# Shaping an antibody around a helix of a defensin-like protein

A single tyrosine stands out in this site, next to a lysine at the end of a helix flanked by loops. The target is a defensin-like protein from Acorus calamus, and the binder is an antibody Fv.

Target: MEAKRAVMFMFLVIFVSWGTMKAEASPCVVESSVFKPPCLDSSSCKATCIKYDCAFDGGCGGGSDPQCFCYKRTC

Starting binder: VH: QVQLVQSGAEVKKPGSSVKVSCRASGGSLNNIYISWVRQAPGQGLEWMGGINVNRGRPHYAQKFQGRVTITADASTSTAYMELSSLRSEDTAVYYCARDQLTFDILRGSLHSAMAYWGQGTLVTVSS VL: AIRMTQSPSSVSASVGDRVTITCRASQSISSHLAWYQQKPGKAPKLLIYSASTLQSGVPSRFSGSGSGTDFTLTISSLQPEDFATYYCQQNLDVSDTFGPGTKVDIK

The predicted pose of the binder on its target:
């Protein structure tokens, strides 16, 4: 933490640390370029994302109209 | 027509390395996945790893992690498999295979299977 | 890692016989299973994908069934050209795994 912003940044860091710190490295989420809806099989979605969408993970989402979402380190 | 053509047979000494090539042609070549599968004499099929040729990201079987390096050249649609620190047990036919993707709309799933195979490359490791 | 087993390891049968080969996965793979035929000196040939879907150009005497952990390849009426070794393969995840194979010999 830098001394110039210690008070405000310390509140933000502490609050984020107590909250959902997982958000500090949030992945970029994009729809798979090859997996067409509906997505009802998260395992095949994950494998597709890794093999064909340069992602590290994937899964079906979107509630009533499920789609295959890929989780990438960067967009 | 989809084809995979592999480099020719090799005879190697223990401790050396071998690099086998696999050139894909036919069909759409802009997003292809190539796997490497070996078969020792009288033995079954063994998946070694794979790569998306266009993305350049390899994946490895745990057994071969650290000894195998899989690379690709998207401009020539060619995958490569290099196996280092060869032993006599590495004597095998090495195949490349290309995935075919099929969407199952009823299950909402995408299925892949190795629909296209190269002719195989015999690598013999002997003193 | 998902382990695959097959039974029997070999079978001898006559032309016209019904041959059944089983494949078992160590955990559920849903329908993410393929079957391959391999003849001596040749690359494997895809027969069945998605557990039960016949690959184009494969004779209709071949069929696949099963889901979860237990799968079956059936040859309804064995022909002389069906002398080969048959492999199942899970492709649920990126780390594909083959079964040990079943050798079918013609009596």
């Amino acid at each position: 933490m830098e001394a110039k912003r210690a008070v405000m940044f310390m509140f933000l860091v502490i609050f984020v640390s107590w909250g959902t710190m997982k958000a500090e490295a949030s992945p970029c989420v994009v729809e798979s370029s090859v997996f067409k809806p509906p997505c009802l099989d998260s395992s095949s979605c994950k494998a597709t994302c890794i093999k064909y969408d340069c992602a590290f993970d994937g899964g079906c989402g979107g509630g009533s109209d499920p789609q295959c979402f890929c989780y990438k380190r960067t967009c | 027509q989809v084809q995979l053509v592999q480099s020719g047979a090799e005879v190697k000494k223990p401790g050396s390395s071998v690099k086998v090539s696999c050139r894909a042609s036919g069909g759409s070549l802009n997003n292809i996945y190539i796997s490497w599968v070996r078969q020792a004499p009288g033995q079954g099929l063994e998946w070694m790893g794979g790569i998306n040729v266009n993305r350049g990201r390899p994946h490895y079987a745990q057994k071969f992690q650290g000894r195998v390096t899989i690379t690709a050249d998207a401009s020539t649609s060619t995958a490569y498999m290099e196996l280092s620190s060869l032993r006599s047990e590495d004597t095998a036919v090495y195949y490349c295979a290309r995935d075919q993707l099929t969407f199952d709309i009823l299950r909402g799933s995408l299925h892949s299977a190795m629909a296209y195979w190269g002719q195989g490359t015999l690598v013999t490791v002997s003193s | 890692a998902i382990r695959m087993t097959q039974s029997p390891s070999s079978v001898s049968a006559s032309v016209g016989d019904r041959v059944t080969i089983t494949c078992r996965a160590s955990q559920s793979i849903s329908s993410h299973l393929a079957w391959y035929q391999q003849k001596p000196g040749k690359a494997p040939k895809l027969l069945i994908y998605s557990a039960s879907t016949l690959q184009s150009g494969v004779p209709s005497r071949f069929s696949g069934s099963g889901s979860g952990t237990d799968f079956t390849l059936t040859i309804s009426s064995l022909q002389p050209e069906d002398f080969a070794t048959y492999y199942c393969q899970q492709n649920l995840d990126v780390s594909d795994t083959f079964g040990p194979g079943t050798k079918v010999d013609i009596k």

Every structure here, and every gain or loss in binding, is a computational estimate rather than a measurement. H: and L: mark the binder's heavy and light chains, each numbered sequentially; unprefixed residues are the target's. Each variant is built on and compared with the parent sequence, the best design so far.

## H:p.Asn31Tyr/H:p.Arg55Lys/L:p.Val94Ile

H:Asn31 grazes Val34 and Tyr52, H:Arg55 hydrogen-bonds to the Tyr52 backbone, and L:Val94 rests on Ile50 and Lys51. The predicted effect on binding is strongly unfavorable. No reliable pose emerges, so contacts cannot explain why.

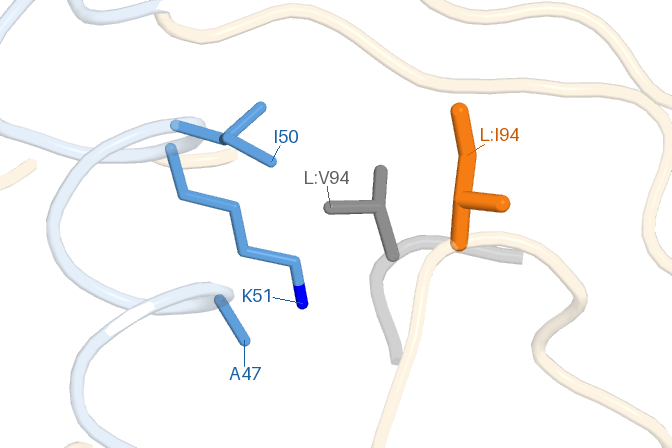
L:p.Val94Ile near Ala47, Ile50 and Lys51, overlaid on the parent pose, with old side chains gray, new ones orange and the target blue. Dashes in these pictures mark polar contacts in a single prediction; a bond that most other predictions lack is treated as absent in the text.

## H:p.Arg55Tyr/H:p.Arg57Lys/H:p.Ser112Asp

H:Arg55 and H:Arg57 hydrogen-bond to the backbone at Tyr52 and Ala55, respectively, while H:Ser112 brushes Lys51. The computed verdict is a gain, and this becomes the parent sequence.

H:Tyr55 lies against Asp53 and Cys54, and H:Lys57 keeps the Ala55 bond. H:Asp112 forms a salt bridge with Lys51 and a hydrogen bond with Tyr52. Charge pairing plausibly helps, though the three mutations share the credit.

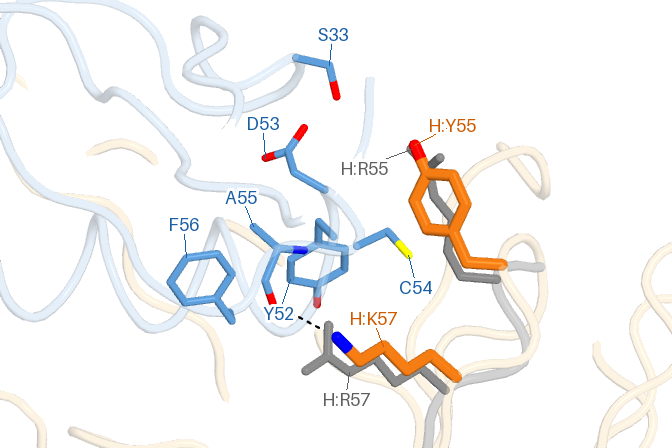
H:p.Arg55Tyr/H:p.Arg57Lys beside Tyr52, Asp53, Cys54 and Ala55.

## H:p.Tyr33Leu/H:p.Leu101Phe/H:p.Asp112Tyr

All three original residues touch Tyr52, and H:Tyr33 and H:Asp112 also hold Lys51. Predicted affinity turns out far lower. The placement is uncertain, but removing the acid beside Lys51 may contribute.

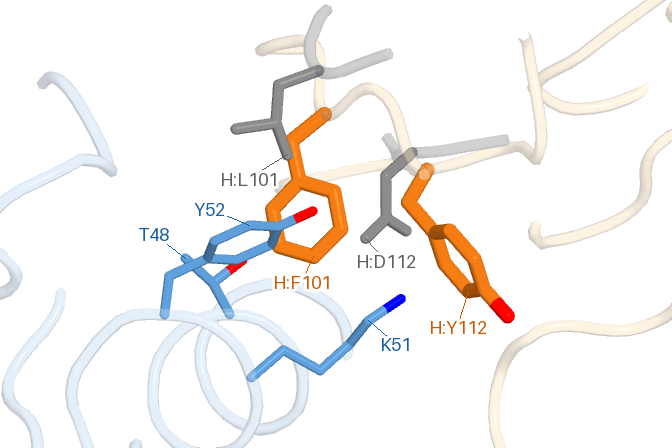
H:p.Leu101Phe/H:p.Asp112Tyr near Lys51 and Tyr52, overlaid on the parent pose.

## H:p.Arg107Glu/H:p.Gly108Val/L:p.Val94Asn

H:Arg107 skims Leu40 and Asp41, H:Gly108 pairs backbone to backbone with both, and L:Val94 covers Ile50 and Lys51. The model suggests much weaker binding. No pose is trustworthy, though branched valine might obstruct the close approach that glycine allows.

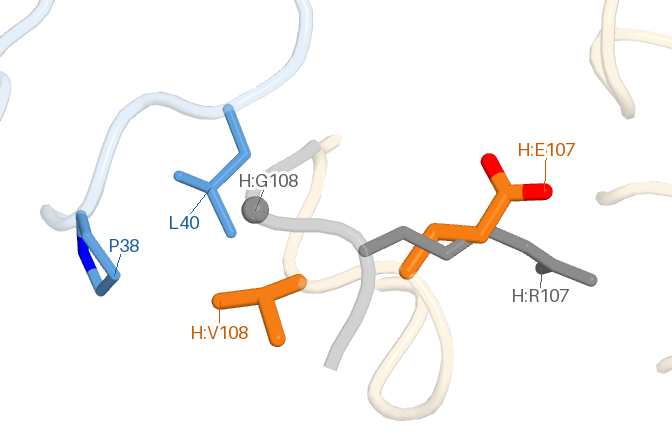
H:p.Arg107Glu/H:p.Gly108Val near Pro38 and Leu40.

## H:p.Asn31Phe/H:p.Asn52Ser/H:p.Phe103Leu

H:Asn31 and H:Asn52 hydrogen-bond to the backbone at Tyr52 and Lys51, respectively; H:Phe103 covers Phe35, Lys36 and Pro38. In predicted binding, this is a large step backward.

H:Phe31 packs against Ser33, Val34 and Tyr52, but both hydrogen bonds vanish and H:Leu103 hardly reaches the loop. The added packing apparently cannot offset these losses.

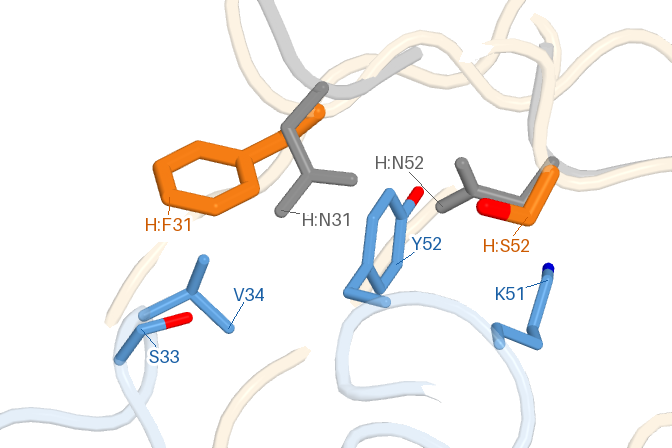
H:p.Asn31Phe/H:p.Asn52Ser beside Val34, Lys51 and Tyr52.

## H:p.Asp99His/H:p.Leu110Val

H:Asp99 forms a salt bridge with Lys51. H:Leu110 touches Val34 and Phe35, and its backbone hydrogen-bonds to Ser44. The predicted effect is favorable, and both mutations carry forward.

H:His99 gives up the bridge, while H:Val110 retains Phe35 and Ser44. H:Phe103 trades Pro38 for Val34, and H:Asp112 now also packs against Tyr52. Perhaps one acid suffices for Lys51, and a smaller side chain lets the binder's loop settle.

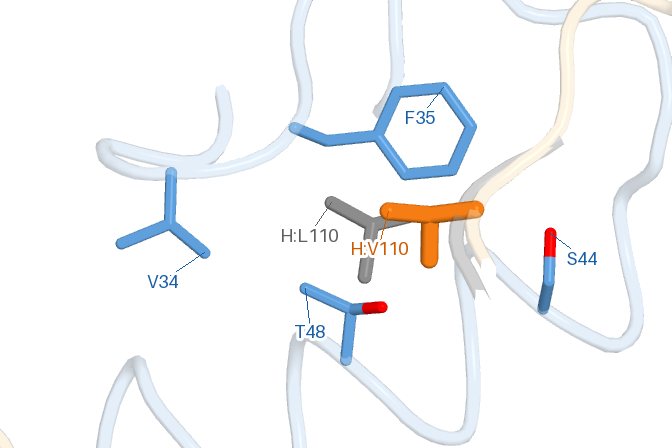
H:p.Leu110Val among Val34, Phe35, Ser44 and Thr48.

## H:p.Lys57Ala/H:p.Val110Ala/L:p.Val94Ile

H:Lys57 bonds to the Ala55 backbone, H:Val110 meets Phe35 and Ser44, and L:Val94 rests on Ile50 and Lys51. The computed verdict is a gain, making this the parent sequence.

H:Ala57 lets go of the target, H:Ala110 keeps both contacts, and L:Ile94 additionally reaches Ala47. Fuller nonpolar coverage of the helix may help. The same isoleucine appeared in the first variant, so that loss may stem from its companions.

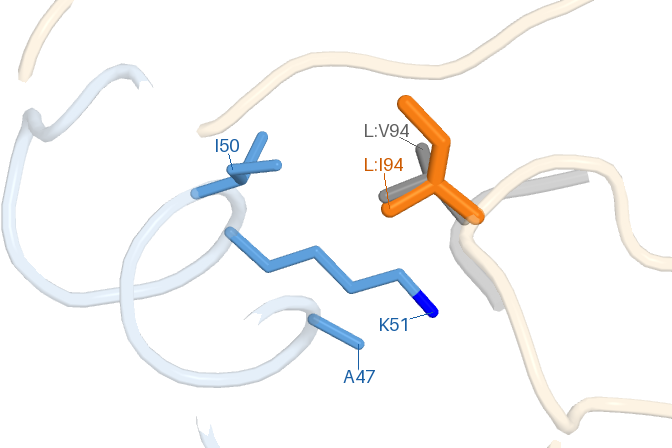
L:p.Val94Ile against Ala47, Ile50 and Lys51.

## H:p.Asn31Tyr/H:p.Tyr33Ile/L:p.Asp96Tyr

H:Asn31 bonds to the Tyr52 backbone, H:Tyr33 spans Lys51 and Tyr52, and L:Asp96 grazes Lys51. Modelled affinity comes out far lower.

L:Tyr96 gains a hydrogen bond to Lys51, but H:Tyr31 loses its backbone bond and H:Ile33 reaches only Tyr52. Packing on Ile50 and Ser43 also slips, suggesting a disturbed fit along the helix.

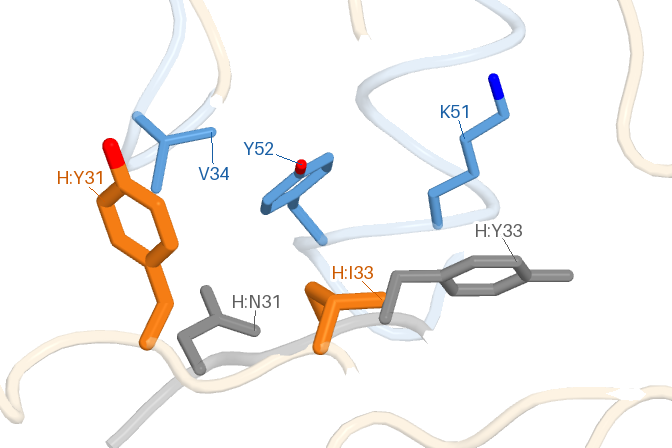
H:p.Asn31Tyr/H:p.Tyr33Ile near Val34, Lys51 and Tyr52.

## H:p.Gly108Phe/L:p.His32Ser/L:p.Ile94Glu

H:Gly108 pairs with Leu40 and Asp41, L:His32 hydrogen-bonds to Asp41 and touches Ser44, and L:Ile94 covers Ala47, Ile50 and Lys51. The binder is expected to hold much less tightly.

H:Phe108 packs against Pro38 and Leu40, but both bonds to Asp41 disappear. L:Glu94 scarcely meets the helix, probably because its charge suits the nonpolar patch poorly.

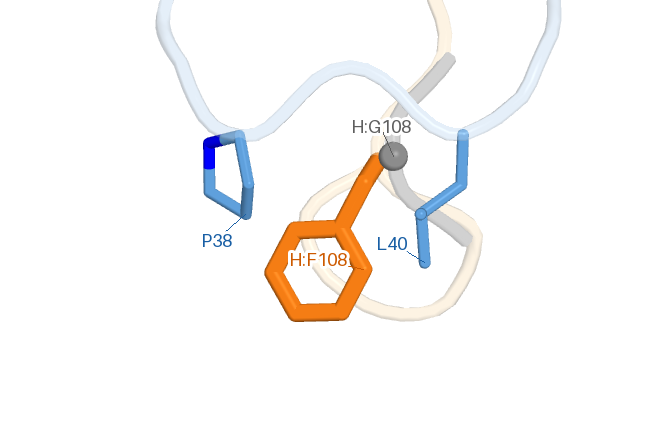
H:p.Gly108Phe beside Pro38 and Leu40.

## H:p.Tyr33Trp/H:p.Gly108Thr/L:p.Leu92Tyr

H:Tyr33 lies on Lys51 and Tyr52, H:Gly108 pairs with Leu40 and Asp41, and L:Leu92 touches Ser43. Predicted binding falls far behind the parent sequence.

H:Trp33 keeps both contacts and L:Tyr92 adds a hydrogen bond to Ser43. H:Thr108 touches Pro38 and Leu40 but forfeits the backbone pairing, the likeliest cost.

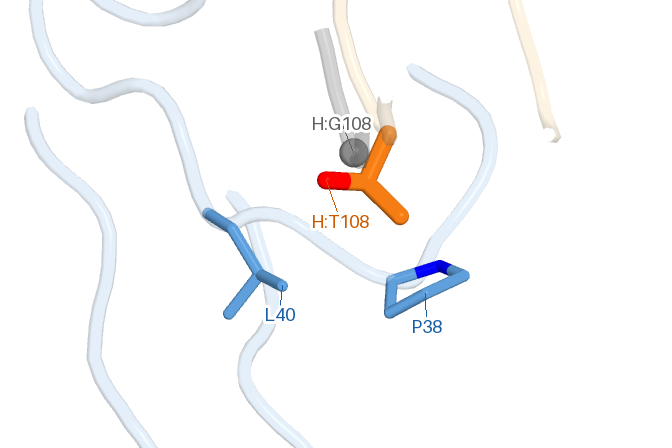
H:p.Gly108Thr beside Pro38 and Leu40.

## H:p.Tyr55Phe/H:p.Asp112Pro/L:p.Ile94Thr

H:Tyr55 covers Asp53 and Cys54, H:Asp112 holds Lys51 and Tyr52, and L:Ile94 spans Ala47, Ile50 and Lys51. The computed effect is strongly unfavorable.

H:Phe55 keeps only Cys54, H:Pro112 only Tyr52, and L:Thr94 only Ile50. Contacts with Val34, Phe35 and Leu40 also go, so losing the salt bridge may loosen the whole CDR-H3 loop.

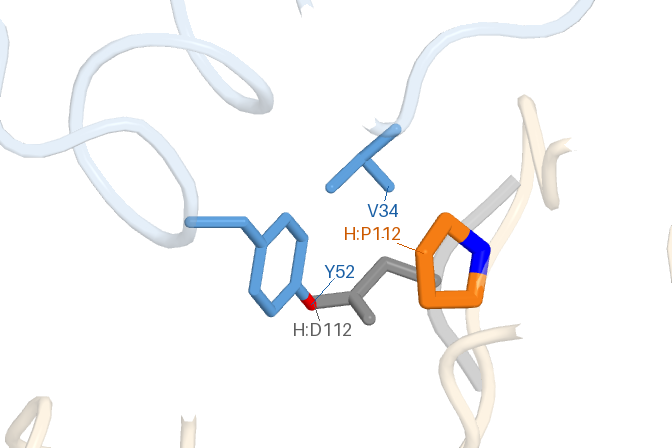
H:p.Asp112Pro near Val34 and Tyr52, with the parent overlaid on the new pose.

## H:p.Tyr33Asn/H:p.Tyr55Ile/H:p.Ala110Gly

The two tyrosines together cover Lys51 through Cys54, while H:Ala110 meets Phe35 and Ser44. The predicted verdict is a heavy loss. With no dependable pose, the removal of two rings and a methyl group is only a possible explanation.

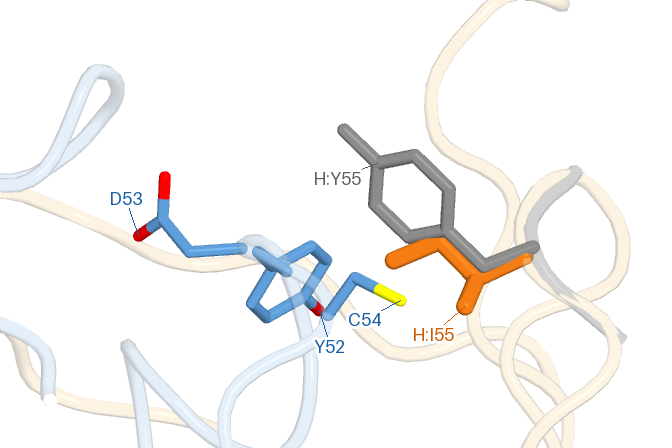
H:p.Tyr55Ile near Tyr52, Asp53 and Cys54, overlaid on the parent pose.

## H:p.Leu101Met/H:p.Phe103Tyr/H:p.Ala110Leu

H:Leu101 touches Tyr52, H:Phe103 covers Val34 through Lys36, and H:Ala110 meets Phe35 and Ser44. Computed affinity turns out lower.

H:Met101 adds Val34, H:Tyr103 exchanges Val34 for backbone hydrogen bonds at Lys36 through Pro38, and H:Leu110 keeps alanine's contacts. These contacts do not explain the decline.

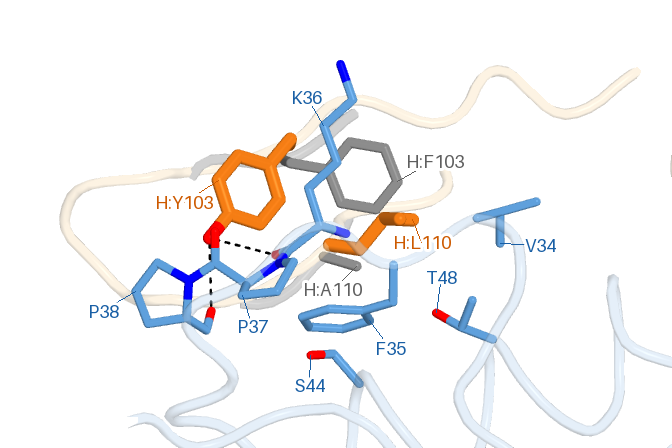
H:p.Phe103Tyr/H:p.Ala110Leu near Phe35, Lys36, Pro38 and Ser44.

## H:p.Tyr55Ile/H:p.His99Val/H:p.Gly108Tyr

H:Tyr55 rests on Asp53 and Cys54, H:His99 brushes Lys51 and Tyr52, and H:Gly108 pairs with Leu40 and Asp41. The binder is predicted to grip far more weakly. Its pose is unresolved, though a bulky ring might again disrupt glycine's backbone pairing.

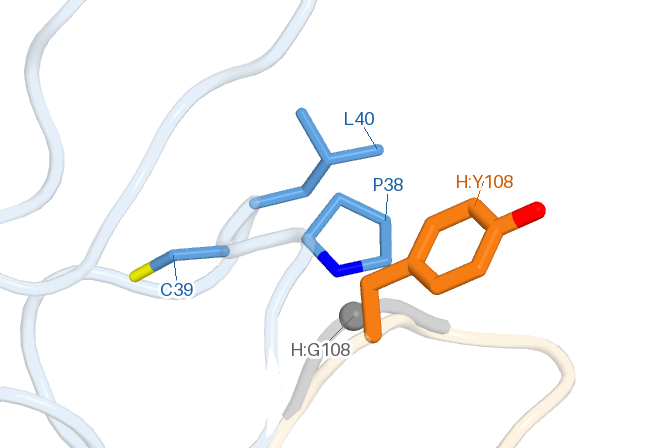
H:p.Gly108Tyr near Pro38, Cys39 and Leu40, overlaid on the parent pose.

## H:p.His59Gly/H:p.Asp112Ser/L:p.Ile94Lys

H:His59 and L:Ile94 both pack against Ile50, and H:Asp112 holds Lys51 and Tyr52. In modelled binding, this is a major setback.

The pose shifts: H:Gly59 and H:Ser112 make no lasting contact, and L:Lys94 lands on Gln67. Stripping away nonpolar and ionic anchors together probably releases the helix.

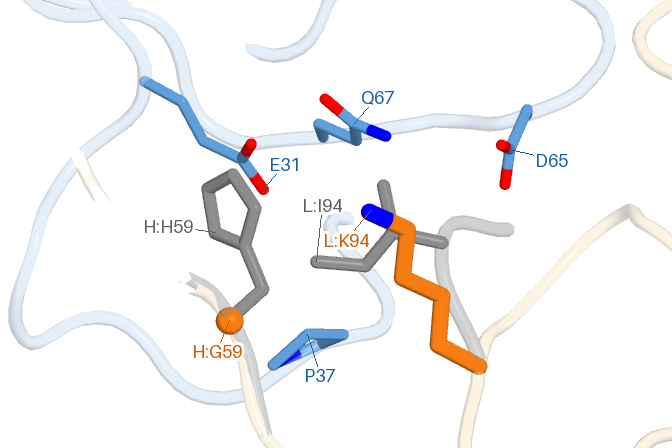
H:p.His59Gly/L:p.Ile94Lys with Glu31, Pro37, Asp65 and Gln67, and the parent overlaid on the new pose.

## H:p.Tyr33Ile/H:p.Ile105Leu

H:Tyr33 spans Lys51 and Tyr52, while H:Ile105 grazes Pro38. The predicted effect is unfavorable.

H:Leu105 picks up Lys36, but H:Ile33 again misses Lys51, and H:His59 again leaves Ile50. The Tyr52 backbone bond passes from H:Asn31 to H:Asn52. Isoleucine seems too short to replace the ring.

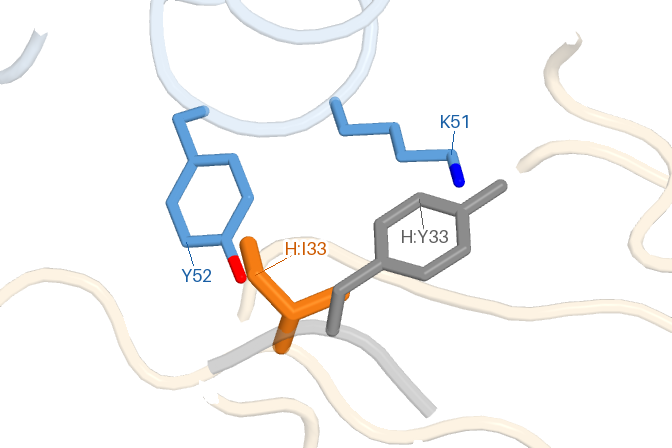
H:p.Tyr33Ile beside Lys51 and Tyr52.

## H:p.Tyr33Phe/H:p.Asp112Gly/L:p.His32Tyr

H:Tyr33 and H:Asp112 both engage Lys51 and Tyr52, and L:His32 bonds to Asp41. The computed verdict is a large loss.

H:Phe33 preserves the packing, and L:Tyr32 hydrogen-bonds to Ser44 instead. H:Gly112 loses the salt bridge, and contacts with Val34, Phe35 and Leu40 disappear as they did with proline. The acid may therefore steady CDR-H3.

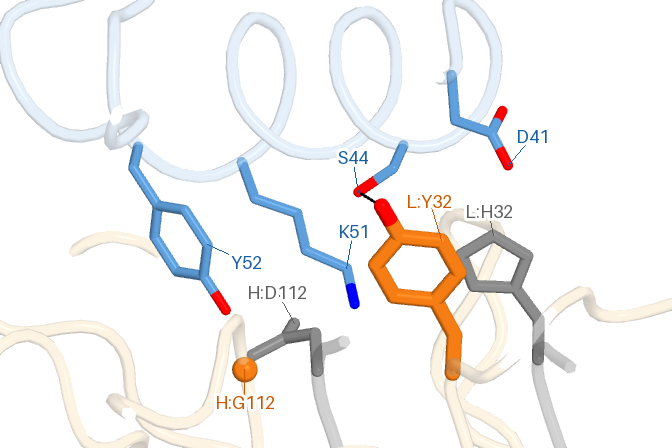
H:p.Asp112Gly/L:p.His32Tyr near Asp41, Ser44, Lys51 and Tyr52.

## What this target wants

The best design is H:p.Arg55Tyr/H:p.Arg57Ala/H:p.Asp99His/H:p.Leu110Ala/H:p.Ser112Asp/L:p.Val94Ile. It is predicted to bind far better than the starting binder, with a confidently modelled interface.

Final binder: VH: QVQLVQSGAEVKKPGSSVKVSCRASGGSLNNIYISWVRQAPGQGLEWMGGINVNYGAPHYAQKFQGRVTITADASTSTAYMELSSLRSEDTAVYYCARHQLTFDILRGSAHDAMAYWGQGTLVTVSS VL: AIRMTQSPSSVSASVGDRVTITCRASQSISSHLAWYQQKPGKAPKLLIYSASTLQSGVPSRFSGSGSGTDFTLTISSLQPEDFATYYCQQNLDISDTFGPGTKVDIK

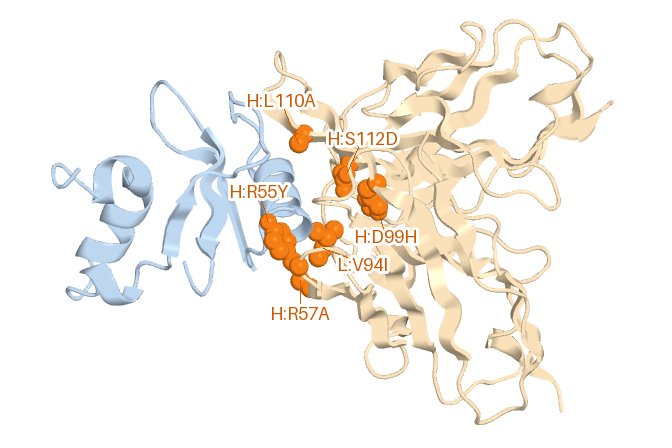
The final complex, with the target pale blue, the binder pale orange and mutated side chains as orange spheres.

No mutation is tested alone, so each preference is an inference. Around Lys51 and Tyr52, the predictions favor an acid at H:112, tyrosine at H:33, leucine at H:101, and asparagines at H:31 and H:52 to bond with the target backbone. Beside them, they favor tyrosine at H:55 over Asp53 and Cys54, with L:Ile94 and H:His59 covering Ile50.

Along the loop from Val34 to Asp41, they favor phenylalanine at H:103, a small nonpolar side chain at H:110, and glycine at H:108 with L:His32 to secure Asp41.

The predictions argue against any side chain at H:108, polar or charged residues at L:94, and replacing H:Tyr33 or H:Asp112. Extra packing tends not to pay when it costs a backbone hydrogen bond.